# Fitting a minibinder to the tail of a LuxR-type domain

How can a small helical protein cover exposed isoleucines when charged side chains lie among them? Hydrocarbon favors burial, whereas a charge needs water or a polar partner. This is the problem posed by the C-terminal end of the target, an HTH luxR-type domain-containing protein from Bacteroidota.

Target sequence: MLSSPLHIVVVESSKIIFEGLYSILHQSDINCRIYKAENLDELLDLLRTEKIDQIIANPLHFVNRDKEVKKIRKEFPSLSILGIDFGLMQKTVTETDASFSLYDTPEHIINLISRIDNKNRSLTNNRDDDDNLTKREIEVLTCIVNGKINKEIADELNISIHTVVRHRKNITTKTGIRSQSGLTIYAISKKIVEIEDIEI

Starting binder sequence: SPHVFDSMNKREQLEALRGFLVRAYDRKAKRPRTAAEKRRAERKIARLLVLLSGASPADLRFLLYTVAEEEEKEEARRRAANQ

Predicted complex (target, then binder):
Amino acid sequence: MLSSPLHIVVVESSKIIFEGLYSILHQSDINCRIYKAENLDELLDLLRTEKIDQIIANPLHFVNRDKEVKKIRKEFPSLSILGIDFGLMQKTVTETDASFSLYDTPEHIINLISRIDNKNRSLTNNRDDDDNLTKREIEVLTCIVNGKINKEIADELNISIHTVVRHRKNITTKTGIRSQSGLTIYAISKKIVEIEDIEI
Amino acid sequence: SPHVFDSMNKREQLEALRGFLVRAYDRKAKRPRTAAEKRRAERKIARLLVLLSGASPADLRFLLYTVAEEEEKEEARRRAANQ
């Protein structure tokens, strides 16, 4: 069963640093979605519209914004904040859950992200809650990607429209993705569909 | 190669995706396509690009990396098969 993707936002205005982290994560085995925010205000916007599991940030974005960081901690208690340590920063933000240096190896950075992810999944584990899509949810997702409306999905899968709506809700909850465009990209990235086979 | 996608605006991203889609459809064909089959493929690609135009630049960048990686793997498989 495929695990749900890890949703990571990188709060970083430096294109070089963002591209480096993006490349490291994209080339890794971590199943993740990477978002970019230029600053804390963009981060807050993303938190309203997307399910985010980890924040990677230069702690300078949080200087003089302690109230806002504390509010994030209260509203999203399962969210992990990973600080980028530039070697000259001496604990300017005390509220990160972990940190890494830009001089750390890609493997170390990936292992840290994975370790935090595994810990968080363990702490939020419900016996009957599974972040992975079920076989039926994958079938519904495939129909969505091919542009089928709820009635067509129901007919194709021999289920009620009410059941289709329930599966769509579960897909959104598990993936953190509501839009058809985002779900299409998700399905391609997970090898659920091939981009050239999509019929819309 | 991967970094080229980071400098693209959305219009450029969608045009690059069009290129990847055209090549992916061509690789799927086992024989040369007729003009009618090419027009059908072009319409499918256009509809998919309309859908993808609703995605964020970050999502499109991720998709570009994904399809570029798949293209490179396919090319490597073809080179290995020709040895």

All structures here are computed, and each verdict on binding is a prediction drawn from scoring a modeled interface, with nothing measured.

Edits always refer to the 83-residue binder, and residues numbered above 83 belong to the target. At the start, binder helix 2 meets Ile195 through Asp197. Helix 3 reaches both the Gln180 to Ile185 stretch and the tail ending at Ile200, while helix 4 lies mainly along Ile185 to Lys191. Each round modifies the working design, the best so far, and is judged against it.

## The target's tail and the helices beside it

What does p.Leu21Pro + p.Ala24Gly + p.Arg47Lys + p.Tyr65Phe do to the starting binder? It is far inferior by the score and is dropped. Originally, binder Leu21 rests on Ile195, Ala24 meets Glu196, and Arg47 hydrogen-bonds to the Ile200 backbone. The variant cannot be placed reliably. Proline and glycine both tend to destabilize helices, so damage to helix 2 is a plausible cause.

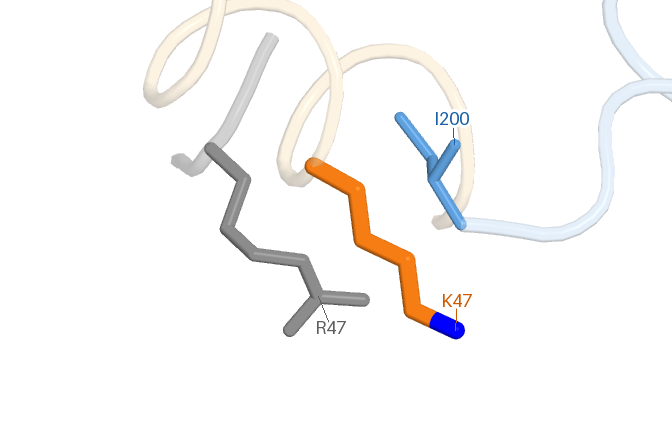
The edit p.Arg47Lys, with the old side chain gray, the new one orange and target Ile200 blue. In every panel, a dashed line is a polar contact in that particular model; only those that persist from model to model count as bonds in the text.

How does p.His3Gln + p.Ala24Ser + p.Lys28Glu + p.Glu70Arg compare? It is about level by the score, so the working design stays. Binder positions 28 and 70 give up salt bridges to Asp197 and Lys191. In a different pose, Glu28 sits near the like charges of Glu194 and Glu196 but hydrogen-bonds to the Ile195 backbone, while Arg70 leans on Lys190. New contacts may offset the lost ones.

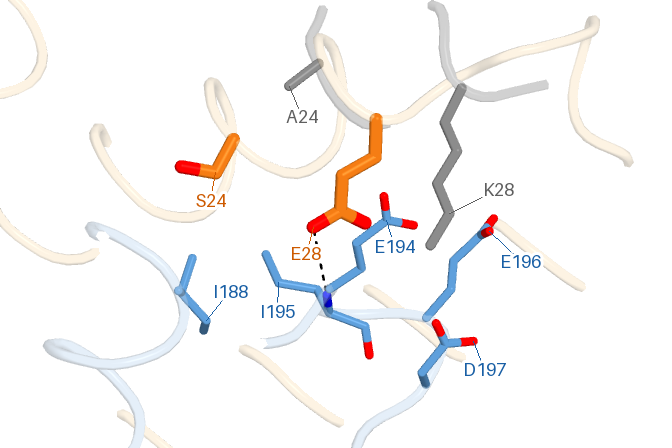
The edits p.Lys28Glu + p.Ala24Ser with target Ile188 and Glu194 through Asp197.

What follows from p.Tyr25His + p.Leu51Ile + p.Leu52Ile + p.Arg61Phe? By the score it is far inferior, and it is discarded. Binder His25 lacks tyrosine's hydrogen bond to the Glu196 backbone. The pose shifts, and binder Lys28 and Lys44 trade their salt bridges with Asp197 and Glu199 for other polar contacts. Both isoleucines still reach the target, though branching near the backbone may change how helix 3 sits.

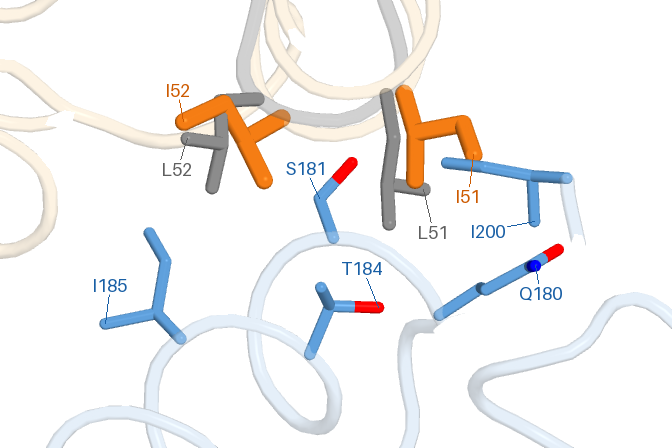
The edits p.Leu51Ile + p.Leu52Ile near target Gln180, Thr184 and Ile185, with the old binder laid onto the new pose.

Where does p.His3Phe + p.Asp6Asn + p.Leu21Asn + p.Arg47Ile land? It is far inferior by the score and is not kept. No dependable pose emerges. Isoleucine's side chain cannot donate binder Arg47's hydrogen bond to Ile200, and asparagine puts a polar amide where Leu21 covered Ile195. Either could be costly.

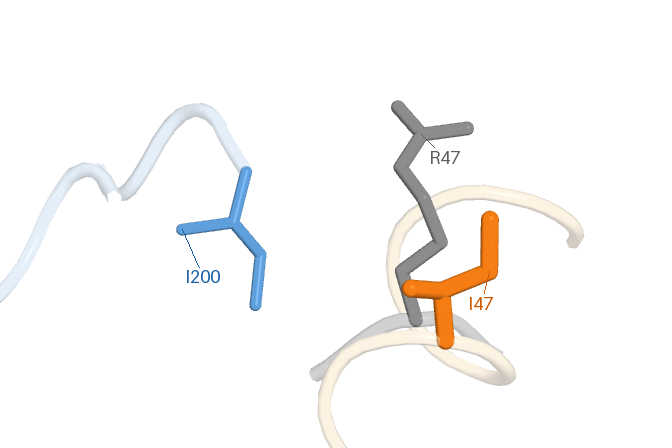
The edit p.Arg47Ile beside target Ile200, placed on the earlier pose.

What about p.Leu21Ala + p.Tyr25Ile + p.Leu48Met + p.Leu63Met? This set is also far inferior by the score and is dropped. The three binder leucines had together covered Ile185, Ile188, Ile195, Ile198 and Ile200. The variant's placement is uncertain even though every replacement is nonpolar, which suggests that shape matters as well as hydrophobicity.

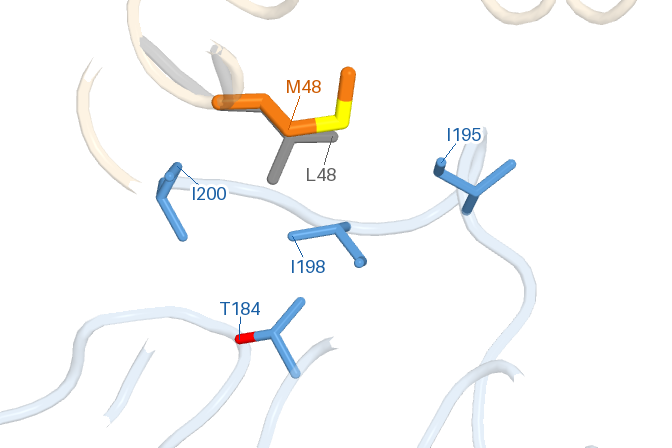
The edit p.Leu48Met among target Thr184, Ile195, Ile198 and Ile200, placed on the earlier pose.

## The target stretch from Gln180 to Lys191

How does p.Leu51Val + p.Phe62Asp + p.Glu69Asp + p.Glu70Arg fare? It is superior by the score, and all four edits enter the working design. As the pose shifts, binder Val51 keeps only Gln180 among leucine's partners, and Asp62 gives up phenylalanine's contacts with Ile185 and Ser189. Position 69 has no steady partner before or after.

Binder Arg70 replaces the salt bridge to Lys191 with hydrogen bonds to the backbone of Ile188 and Ser189. Carbonyls near a helix end often have room for a donor, which may outweigh the like charge of Lys191. No edit is isolated, however, and Arg70 appeared earlier without an overall gain.

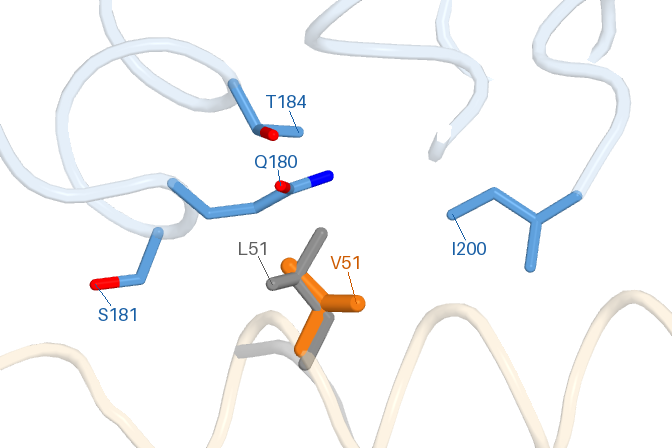
The edit p.Leu51Val with target Gln180, Ser181, Thr184 and Ile200.

What comes of p.Lys44Arg + p.Val51Leu + p.Leu52Arg + p.Arg70Tyr? The result is far inferior by the score and is set aside. It has no trustworthy pose. Binder Leu52 had rested against Ile185, an unlikely partner for a charge, and tyrosine probably cannot reproduce Arg70's backbone bonding.

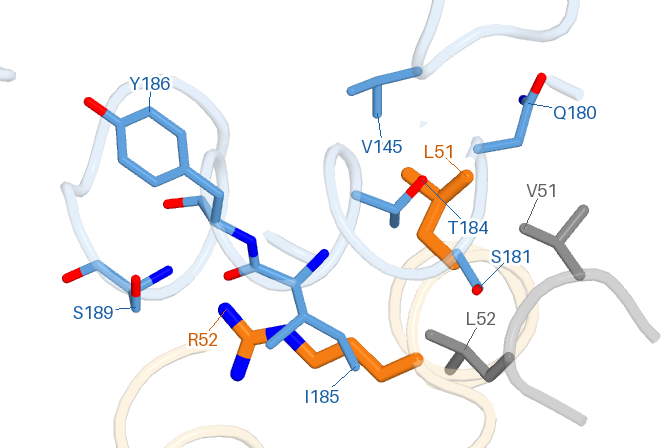
The edits p.Leu52Arg + p.Val51Leu near target Gln180, Thr184 and Ile185, placed on the earlier pose.

Does p.Leu21Ala + p.Arg40Glu + p.Arg70Gln + p.Arg78Gln change the standing? By the score it is roughly equivalent, and the working design remains. Binder Gln70 keeps the hydrogen bond to Ile188, shedding both the Ser189 bond and the like-charge pairing with Lys191. Ala21 only grazes Ile195, and positions 40 and 78 have no steady contacts. Neither Leu21 nor Arg70 seems indispensable.

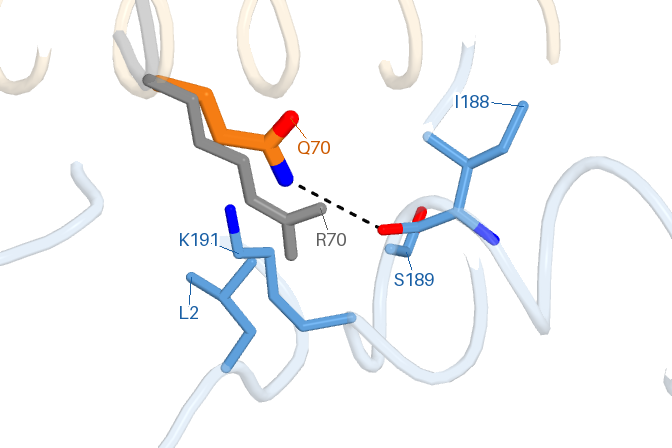
The edit p.Arg70Gln with target Leu2, Ile188, Ser189 and Lys191, the old binder superimposed on the new pose.

## The acidic patch and its neighboring isoleucines

What happens with p.Leu21Ala + p.Lys28Ala + p.Lys44Asn + p.Ala55Val? It proves far inferior by the score and is dropped. Binder Lys28 and Lys44 had paired with Asp197 and Glu199, and the variant finds no convincing placement. Since Ala21 was just tolerated, suspicion falls on the lost charges or the added bulk at loop position 55.

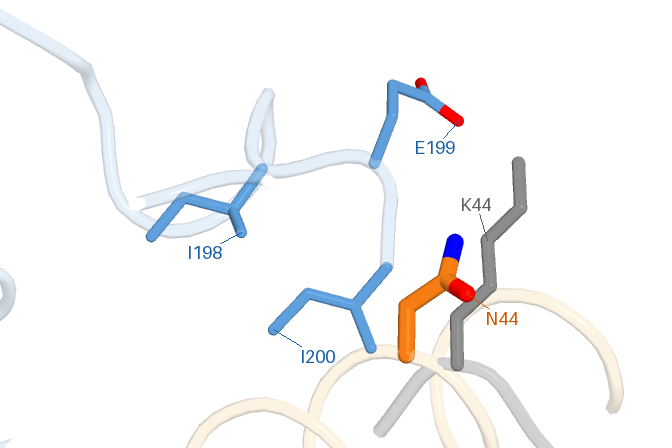
The edit p.Lys44Asn beside target Ile198, Glu199 and Ile200, placed on the earlier pose.

How does the design respond to p.Leu21Met + p.Ala24Val + p.Tyr25Lys + p.Leu52Tyr? The variant is far inferior by the score and is discarded. Its pose is unresolved. In the working design, binder Tyr25 lies against Glu196 and hydrogen-bonds to the Ile198 backbone. Removing it may hurt, as may crowding Glu196 with Val24 or Ile185 with Tyr52.

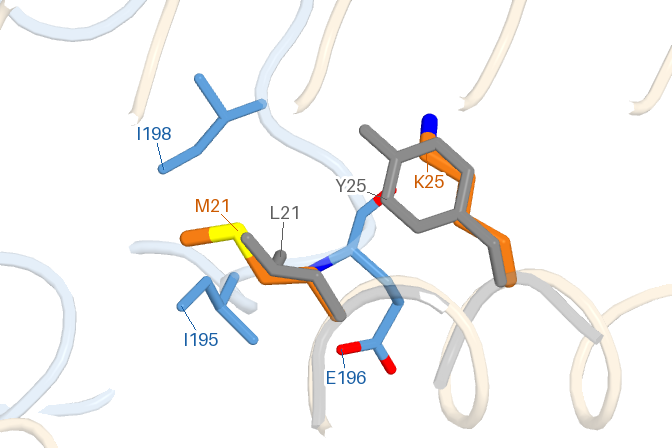
The edits p.Tyr25Lys + p.Leu21Met with target Ile195, Glu196 and Ile198, placed on the earlier pose.

What is the effect of p.Leu48Ile + p.Val51Leu + p.Ala55Met + p.Asp59Pro? By the score it is far inferior, so nothing carries forward. Yet binder Ile48 gains Ile200, Leu51 recovers its original partners, and Met55 reaches Ser181, Gly182 and Ile185. Although binder Leu63 loses Ile185, the contacts do not readily explain so large a drop.

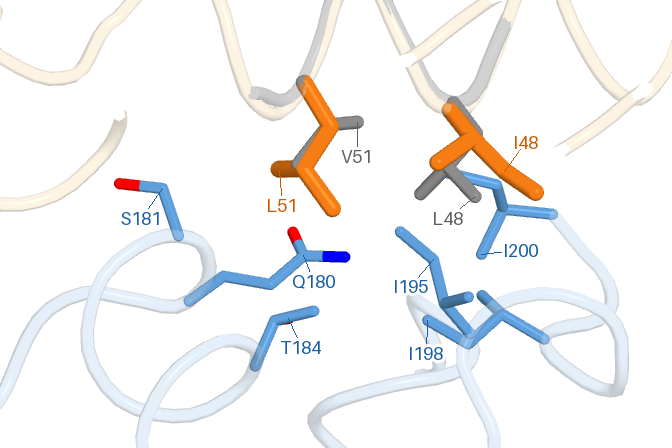
The edits p.Val51Leu + p.Leu48Ile near target Gln180, Thr184, Ile198 and Ile200, the old binder superimposed on the new pose.

Where does p.Arg47Glu + p.Leu48Ile + p.Leu63Ala + p.Arg70His stand? It is far inferior by the score and is not adopted. In a different pose, binder Glu47 scarcely reaches Ile200, Ile48 makes only glancing contacts, and both Ala63 and His70 lose Ile188. Glutamate may be a poor partner for the oxygen atoms at the target's chain end.

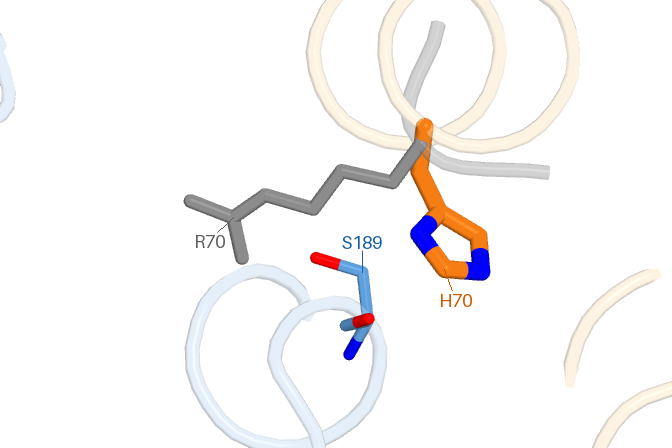
The edit p.Arg70His beside target Ser189, the old binder superimposed on the new pose.

## Around target Ile195 and Ile198

What does p.Leu21Ala + p.Tyr25His + p.Lys38Arg + p.Ile45Thr yield? This variant is superior by the score and becomes the working design. Binder Ala21 still meets Ile195, and His25 stays against Glu196 without tyrosine's bond to Ile198. Positions 38 and 45 have no steady target partners.

Elsewhere, binder Lys28, Lys44 and Leu48 gain packing against Glu196, Glu199 and Ile195, respectively. Smaller side chains may let these neighbors settle closer. Both Ala21 and His25 also occur in far inferior variants, so the credit belongs to the combination.

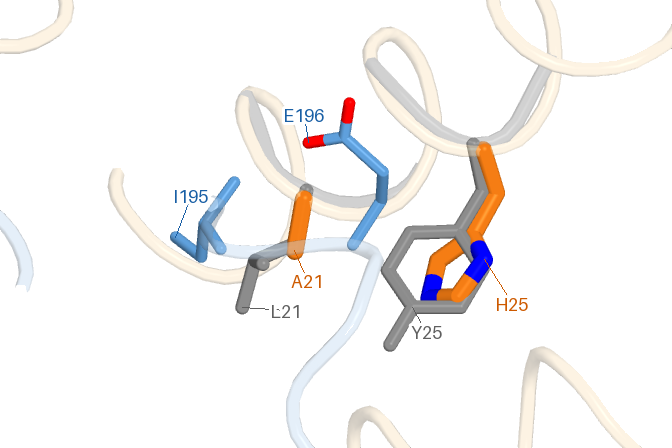
The edits p.Tyr25His + p.Leu21Ala with target Ile195 and Glu196, the old binder superimposed on the new pose.

How does p.Lys44Met + p.Leu48Phe + p.Ala58Glu + p.Asp59Leu perform? It comes out far inferior by the score and is dropped. Binder Met44 touches Glu199 but cannot form lysine's salt bridge. Phe48 adds contacts with Thr184 and Ile188 as the pose shifts. The missing charge, or a ring too bulky for the earlier fit, could be responsible.

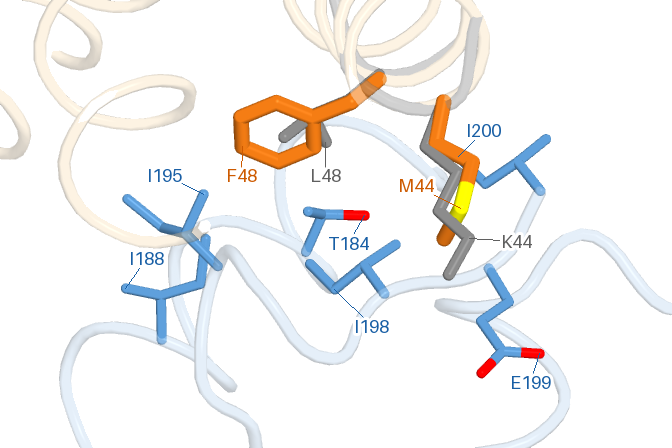
The edits p.Leu48Phe + p.Lys44Met near target Ile188, Ile195, Ile198 and Glu199, the old binder superimposed on the new pose.

What results from p.Arg47Asp + p.Leu48Ile + p.Arg61Trp + p.Asp62Pro? By the score it is far inferior, and the working design stands. The complex cannot be modeled with confidence. Aspartate lacks the reach and donor groups that binder Arg47 offers Ile200. Ile48 may also fit differently against Ile195 and Ile198, and Pro62 may distort helix 4.

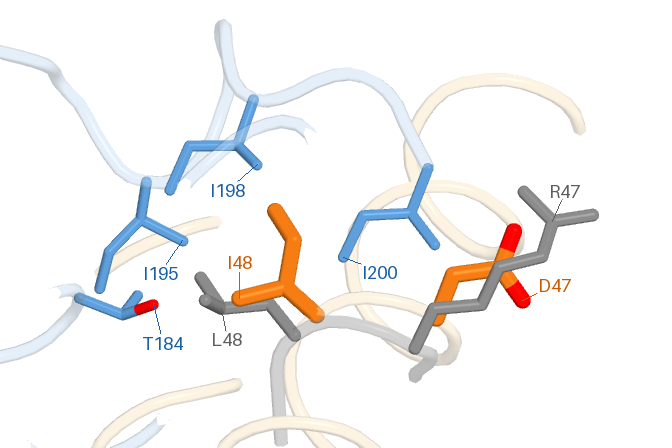
The edits p.Leu48Ile + p.Arg47Asp with target Thr184, Ile195, Ile198 and Ile200.

## The whole interface

The best design carries p.Leu21Ala + p.Tyr25His + p.Lys38Arg + p.Ile45Thr + p.Leu51Val + p.Phe62Asp + p.Glu69Asp + p.Glu70Arg. It is superior to the start by the score, and its interface is predicted with confidence.

Final binder sequence: SPHVFDSMNKREQLEALRGFAVRAHDRKAKRPRTAAERRRAERKTARLLVVLSGASPADLRDLLYTVADREEKEEARRRAANQ

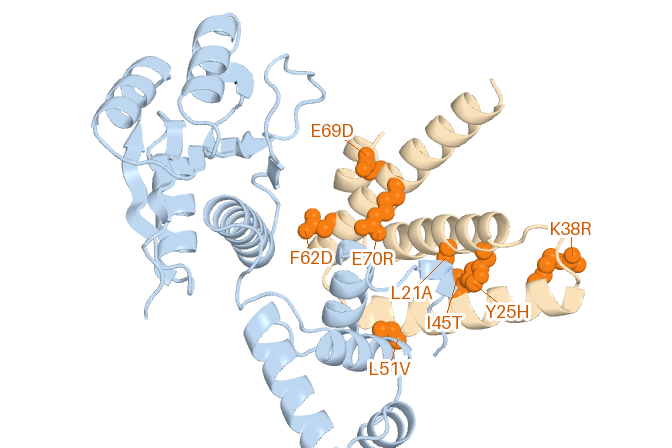
The final complex, with the target pale blue, the binder pale orange and side chains that differ from the start as orange spheres.

The predictions favor binder leucines at 48, 52 and 63 to cover target Ile185, Ile188, Ile195 and Ile198. Around these, they favor lysines at 28 and 44 for Asp197 and Glu199, arginine at 47 for the Ile200 backbone, and a long hydrogen-bond donor at 70, arginine or perhaps glutamine, for the backbone near Ile188. Compact residues suit binder positions 21, 24 and 51, and histidine can serve at 25.

The predictions argue against proline within the binder's helices and against extra bulk at 55. Every round that alters binder Lys44, Arg47, Leu48, Leu52 or Leu63 is far inferior by the score, even when the substitution is conservative. Because the edits come in groups, the role of each position remains an inference, but the predictions favor leaving those five in place.